Researcher: The target is the DUF892 domain-containing protein from Verrucomicrobiota, with this sequence: MENSYSLARCRCFNIRAIAGAGEKIIVDLSVKALASYLNDHLAGSVAAIELLDHLIDEHKGHRFEKFLVDLRDDVHADQEVLQNLMRKLDLEESSVRKAGAWIVEKIGQAKIALSGDSVGLLQAMEALALGVTGKKLLWRALRTVEAELSQLQGIDLSRLEQRAADQFERVEKERLHLSREAFTSEEKT
The starting binder sequence is: SPPVSPMRQAITQIILLIARSSGDPEVAARRMRKVSEAFAEYAASDNTDDDWDEYFDKVKEIFS

Folding the sequences together gives this model.
Amino acid sequence: MENSYSLARCRCFNIRAIAGAGEKIIVDLSVKALASYLNDHLAGSVAAIELLDHLIDEHKGHRFEKFLVDLRDDVHADQEVLQNLMRKLDLEESSVRKAGAWIVEKIGQAKIALSGDSVGLLQAMEALALGVTGKKLLWRALRTVEAELSQLQGIDLSRLEQRAADQFERVEKERLHLSREAFTSEEKT
Amino acid sequence: SPPVSPMRQAITQIILLIARSSGDPEVAARRMRKVSEAFAEYAASDNTDDDWDEYFDKVKEIFS
Repeated sequence: MENSYSLARCRCFNIRAIAGAGEKIIVDLSVKALASYLNDHLAGSVAAIELLDHLIDEHKGHRFEKFLVDLRDDVHADQEVLQNLMRKLDLEESSVRKAGAWIVEKIGQAKIALSGDSVGLLQAMEALALGVTGKKLLWRALRTVEAELSQLQGIDLSRLEQRAADQFERVEKERLHLSREAFTSEEKT
Repeated sequence: SPPVSPMRQAITQIILLIARSSGDPEVAARRMRKVSEAFAEYAASDNTDDDWDEYFDKVKEIFS
């Protein structure tokens, strides 16, 4: 009988069980949904960092490099916040979605040059823009349950949401620049 | 069917980049087509975690 290790069962159920039988169902669902939601975002951040690391390696000395490094550092810092939150919630990172782990393996093994292909770079920026949008929505969603999750204390979710919005603007600026390069005959710089 | 989350869309875009980067252009085109077809099936589903896992199993098979 294990009742204290299961984060979802032990922590959330005990708090909500005082409120009665109807809330047991709500507590069970919200914990499972929260775990799934956070793990999806962790998997996405792992994939984004691997894509960024690959692009940085391919763009050393290029004008694009500083943007990639700065974005990668910001994404990594936000990933650490998510990882710390998941630890406080006693959620296993071993449930990181297989997609993230597979992507890391394939990008690392493939060593594929995206730098010489303007459409490929444009599509990479689109993937990053979607991922950062998802991160913004993550922080916004967590704000709605701050009163119910004490593990969110000390995390400035409004600042994290603004960080994601700023990251999106930086990605979008580069995406539009790359769109011009992809759809016109201009020489690479 | 519910909308696909931006995060799952982002992951799929990265999978398509990997497919596009296959060394043989004919292999790349086939992989991109098959990933797109698998994702369309997922997007038309209820988008559950089980549906996502089924989609990703197909992705792994496409690249095997």
The structures here are computed, not measured, and so is each reported effect, which rests on how a structure prediction model scores the interface. Take the first candidate: P6D, Q13M and I18L, all on the binder's first helix. Does this variant weaken or strengthen the association with the target?

Modeller: In the parent sequence, Pro6 lightly touches the target's Leu130, Gly134 and Leu137, Gln13 packs on Ala127, and Ile18 sits against Ile103, Lys106 and Ile107. The triple variant is predicted to weaken the association, so the parent sequence stays. Asp6 keeps only a faint contact with Leu137, Met13 shifts to Leu130, and Leu18 still packs well, now also reaching Trp102 and Ile112. A charge beside greasy Leu137 may contribute, but the three substitutions aren't separated.

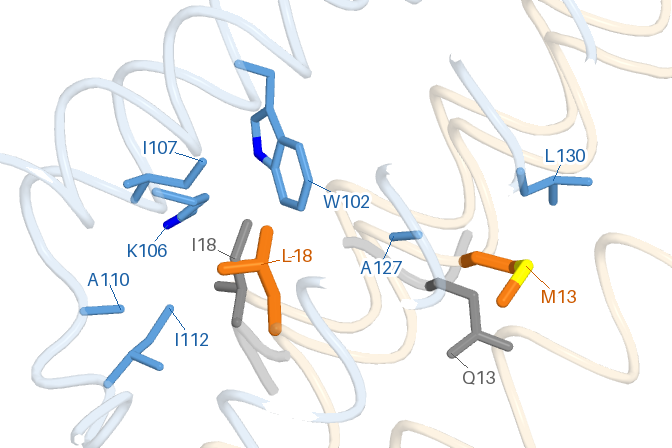
I18L and Q13M on the binder, with the old side chains in gray, the new ones in orange and target residues including Trp102, Ile107, Ala127 and Leu130 in blue. These views use one predicted model apiece and draw its polar contacts as dashes; some don't hold up in repeat predictions, and the text doesn't count them.

Researcher: Next, I11V, L17Y and I18G, again on helix 1. Is the effect on affinity positive, negative or null?

Modeller: Ile11 packs on the target's Gly44, Leu17 on Gln123 and Ala124, and Ile18 on Ile103, Lys106 and Ile107. The predicted effect is strongly negative, and nothing is carried forward. The model can't place the new side chains with confidence, so there are no new contacts to read. Glycine has no side chain to replace Ile18's greasy one, which is a plausible part of the loss, though the other two changes may share it.

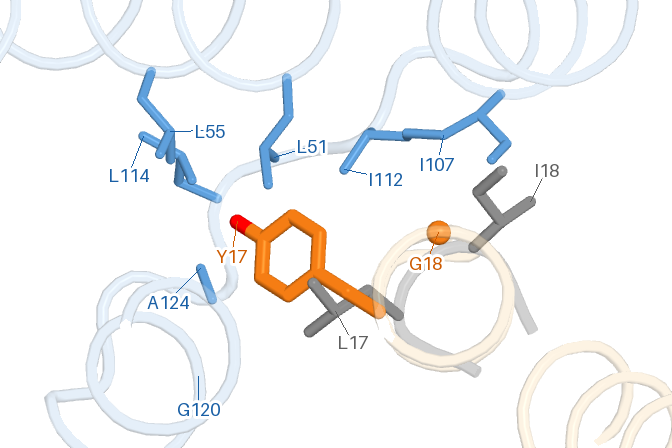
L17Y and I18G on the binder, near target residues including Leu51, Ile107, Leu114 and Ala124.

Researcher: Would R20S with F63Y be a gain or a loss for binding to the target?

Modeller: Arg20, on helix 1, forms a salt bridge with the target's Asp117. Phe63, near the end of helix 3, packs on Trp102. The pair is a predicted loss, and the parent sequence is unchanged. Ser20 makes no lasting contact, Tyr63 still packs on Trp102, and the binder's Leu17 loses Gln123. The likeliest reason is the missing charge pair, since serine is short and uncharged, but F63Y isn't tested apart from it.

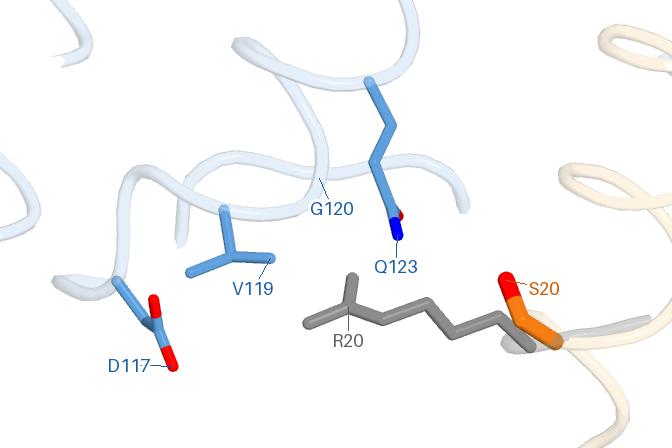
R20S on the binder, with the target's Asp117, Val119, Gly120 and Gln123.

Researcher: I'm deciding whether to order the Q13R, I15F variant. Does it bind better or worse than the parent sequence?

Modeller: Gln13 packs on the target's Ala127 and Ile15 on Trp102, both from helix 1. Better: binding is predicted to improve, and both substitutions join the parent sequence. Arg13 forms a salt bridge with Glu126 while packing on Ala127 and Leu130. Phe15 covers Trp102 and Ile103. Nearby, the binder's Ile14 reaches Ile107 and Arg20 packs on Gly120. An added charge pair and a larger aromatic surface both fit the gain, but their shares are unknown.

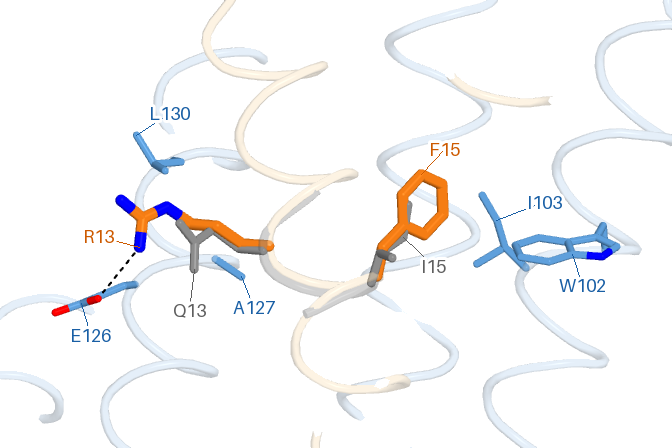
Q13R and I15F on the binder, with the target's Trp102, Ile103, Glu126, Ala127 and Leu130.

Researcher: How's binding affected by R13K, R20K and F56L together?

Modeller: Arg13 now pairs with the target's Glu126 and packs on Ala127 and Leu130. Arg20 pairs with Asp117 and touches Gly120. Phe56, on helix 3, packs on Ala99 and Trp102. Binding is affected very negatively in the prediction, so the parent sequence keeps all three residues. Lys13 retains its packing but not its salt bridge, Lys20 trades Asp117 for a hydrogen bond to Gln123, and Leu56 only grazes Ala99. The binder's Pro6 also loses Thr133. Lysine carries the same charge as arginine, so the loss of both salt bridges, rather than of charge itself, may matter; F56L clouds that reading.

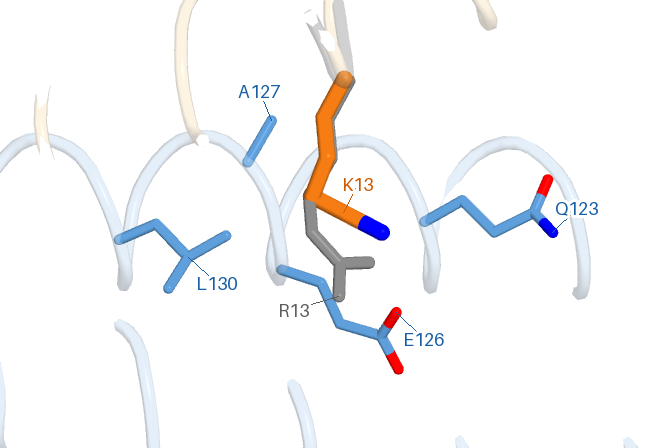
R13K on the binder, with the target's Gln123, Glu126, Ala127 and Leu130.

Researcher: What happens to affinity when P6H is introduced alone?

Modeller: Pro6, at the start of helix 1, packs on the target's Thr133 and Leu137. Predicted affinity falls, and Pro6 stays. His6 keeps Thr133 but gives up Leu137. Losing that greasy contact is a plausible cost.

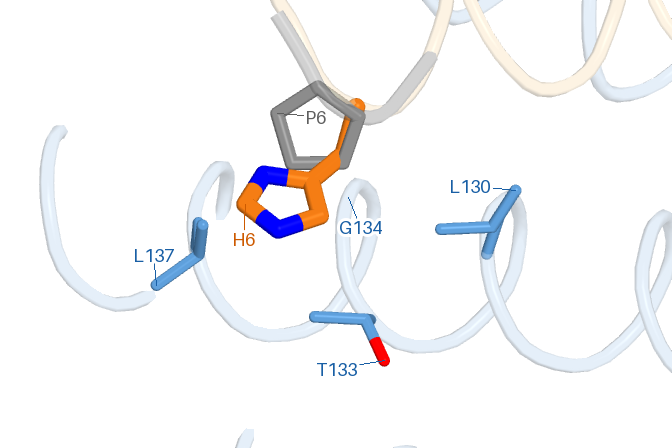
P6H on the binder, with the target's Leu130, Thr133, Gly134 and Leu137.

Researcher: Does the I11Y variant weaken or strengthen the association?

Modeller: Ile11 packs on the target's Gly44, in the middle of helix 1's contact face. The substitution is predicted to weaken the association, so Ile11 remains. Tyr11 turns to Ala99 and Ile103 instead. Around it, the binder's Ile14 and Ile18 both lose Ile107, while Ile14 gains Ile103 and Leu17 gains Leu114 and Gly120. Tyrosine is probably too bulky for Ile11's place, and the neighbors' new contacts don't make up for it.

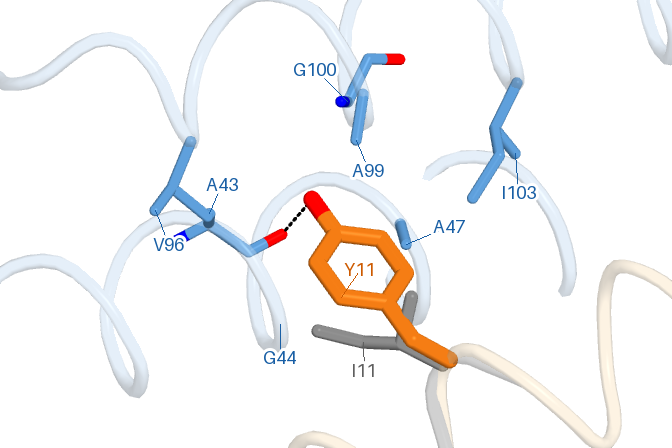
I11Y on the binder, with target residues including Ala43, Gly44, Ala99 and Ile103.

Researcher: Is the effect of S21V on affinity positive, negative or null?

Modeller: Ser21, late in helix 1, packs on the target's Ala110 and Ile112. The predicted effect is negative, and the parent sequence keeps Ser21. Val21 holds Ile112 but loses Ala110. Elsewhere the binder's contacts reshuffle: Ile14 swaps Ile107 for Ile103, Leu17 gains Leu114, Phe56 gains Lys98, and Pro6 loses Thr133. That mixture doesn't clearly explain the drop; it only shows that a greasier side chain isn't automatically better here.

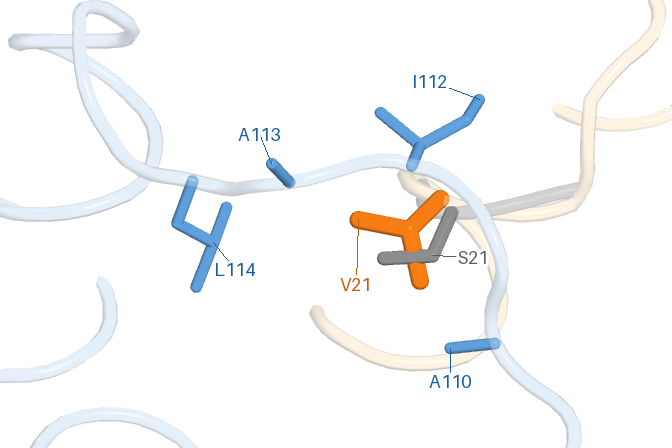
S21V on the binder, with the target's Ala110, Ile112, Ala113 and Leu114.

Researcher: Would F56L, by itself this time, be a gain or a loss?

Modeller: Phe56 packs on the target's Ala99 and Trp102 from helix 3. Alone, the substitution is a predicted gain, and Leu56 enters the parent sequence. Yet Leu56 barely reaches Ala99, and the only new contact is the binder's Ile14 on Leu51. The contacts don't account for the improvement. The result does suggest that F56L alone isn't what sank the earlier combination with R13K and R20K.

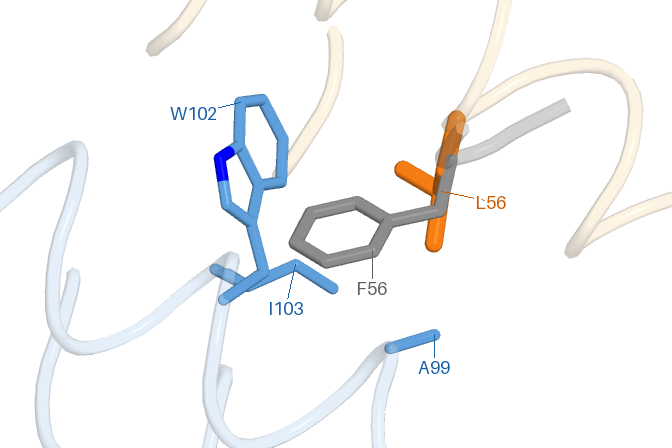
F56L on the binder, with the target's Ala99, Trp102 and Ile103.

Researcher: I'm deciding whether to order the D49E variant. Better or worse than the parent sequence?

Modeller: Asp49, at the interface end of helix 3, hydrogen-bonds to the target's Ser36, despite lying near the like-charged Asp40. Much worse: binding is predicted to drop sharply, and Asp49 stays. Glu49 keeps the hydrogen bond, packs on Ser36 and remains close to Asp40. With the contacts so similar, the likeliest culprit is the longer side chain fitting poorly in a tight spot.

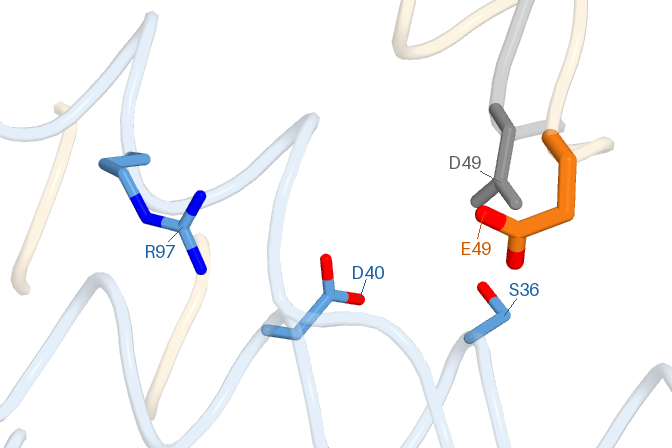
D49E on the binder, with the target's Ser36, Asp40 and Arg97.

Researcher: How's binding affected by D53G?

Modeller: Asp53, further along helix 3, has no lasting contact with the target. Binding isn't really affected in the prediction, and the parent sequence keeps Asp53. Gly53 makes no lasting contact either, which fits the flat result.

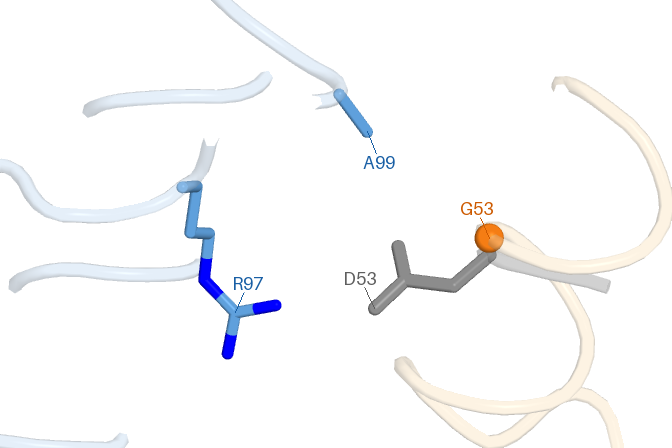
D53G on the binder, with the target's Arg97 and Ala99.

Researcher: What happens to affinity with I14M, R20H and F63Q?

Modeller: Ile14 packs on the target's Ala47, Leu51 and Ile107, Arg20 pairs with Asp117, and Phe63 merely brushes Lys106. Predicted affinity falls steeply, and all three substitutions are dropped. None of the new side chains is placed reliably, so the contacts can't say why. Histidine is a weaker partner for Asp117 than arginine because it is often uncharged, which may be one factor among the three.

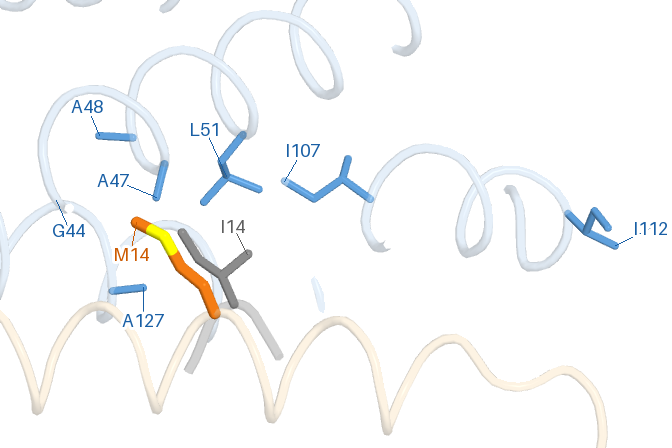
I14M on the binder, with target residues including Ala47, Leu51, Ile107 and Ala127.

Researcher: Does F63E alone weaken or strengthen the association?

Modeller: Phe63 has only that slight touch on the target's Lys106. The variant is predicted to weaken the association greatly, so Phe63 stays. Residue 63 now hydrogen-bonds to Lys106 through its own backbone, not through the new acidic side chain, and the binder's Ile14 loses Leu51. These changes look too small to explain so large a drop.

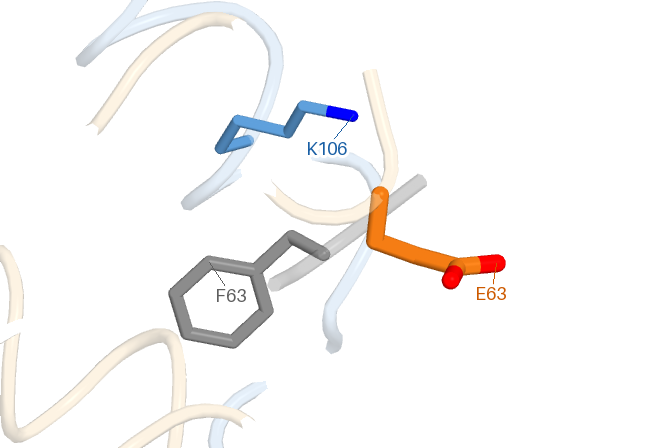
F63E on the binder, with the target's Lys106.

Researcher: Is the effect of F15I with D53E positive, negative or null?

Modeller: Phe15 packs on the target's Trp102 and Ile103; Asp53 touches nothing steadily. The predicted effect is negative, and the parent sequence is kept. Ile15 hardly meets Trp102, while Glu53 gains a salt bridge with Lys98. The binder's Ile14 loses Ile107 and Leu17 loses Gln123. The smaller, non-aromatic side chain probably gives up more at Trp102 than the new salt bridge returns, though the two changes come together.

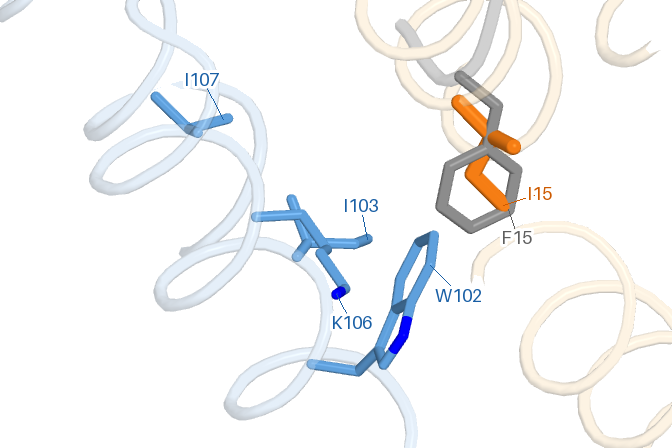
F15I on the binder, with the target's Trp102, Ile103, Lys106 and Ile107.

Researcher: Would P6H, M7Q and R30K together be a gain or a loss?

Modeller: Pro6 packs on the target's Leu137, and Met7 on His41, Gly44, Gly131 and Gly134. Arg30, on helix 2, has no lasting contact. The trio is a predicted gain and becomes the parent sequence. His6 now packs on Leu130, Thr133 and Gly134. Gln7 packs on Asp40, His41 and Gly44, and hydrogen-bonds to His41 and to the backbone of Gly131. The binder's Ser5 also gains a hydrogen bond to Asp40, while Lys30 still touches nothing. Gln7's polar contacts plausibly help, but no variant isolates them.

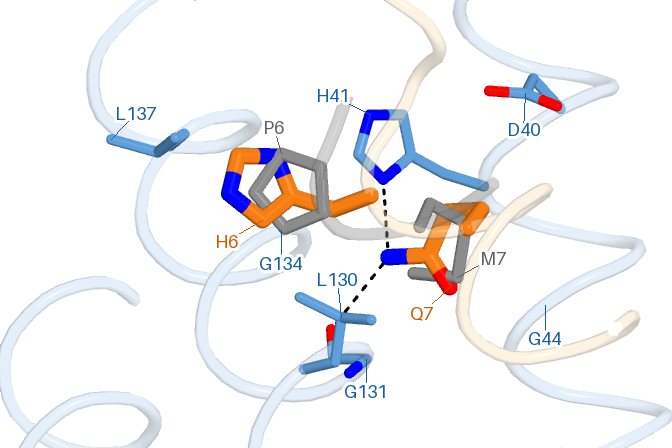
M7Q and P6H on the binder, with target residues including Asp40, His41, Gly131 and Leu137.

Researcher: Which sequence is best overall?

Modeller: That last one, predicted to bind far better than the starting sequence, through an interface modelled with confidence. It carries P6H, M7Q, Q13R, I15F, R30K and F56L: SPPVSHQRQAITRIFLLIARSSGDPEVAAKRMRKVSEAFAEYAASDNTDDDWDEYLDKVKEIFS

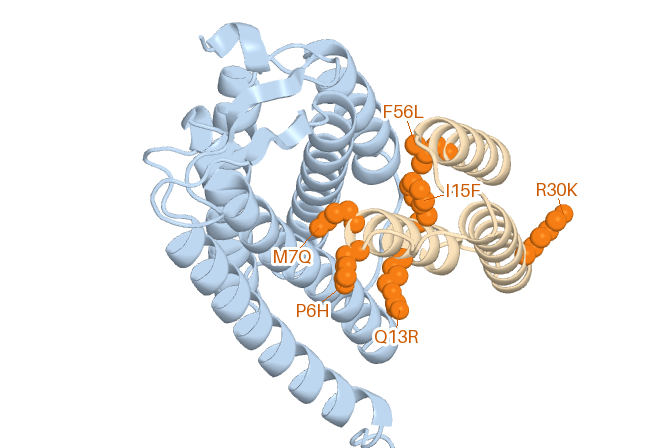
The whole final complex, with the target in pale blue, the binder in pale orange and the side chains that differ from the start as orange spheres.

Researcher: So what does this target want from a binder?

Modeller: The predictions favor a first helix with a greasy face and charged or polar residues around it. Ile11, Ile14, Leu17 and Ile18 supply the greasy contacts. Tyrosine at 11 is unfavorable on its own; the other replacements at these positions fail only in combinations. Phe15 suits Trp102, and isoleucine looks weaker there, though each comparison includes a second change.

Arginine is favored at 13 and 20, facing Glu126 and Asp117. Every combination that replaces either arginine does worse, even with lysine, but none isolates the position. Ser21 is preferred to valine.

At the helix's start, Gln7 with His6 looks promising as part of a set; His6 without Gln7 and Lys30 is unfavorable. On helix 3, Asp49 is best left alone, since even glutamate is costly. Leu56 is favored over phenylalanine and Phe63 over glutamate, both for reasons the contacts don't reveal. Position 53 tolerates glycine.

What to avoid, then, is oversized side chains in tight places, lost charge pairs, and the assumption that more contact always means better predicted binding.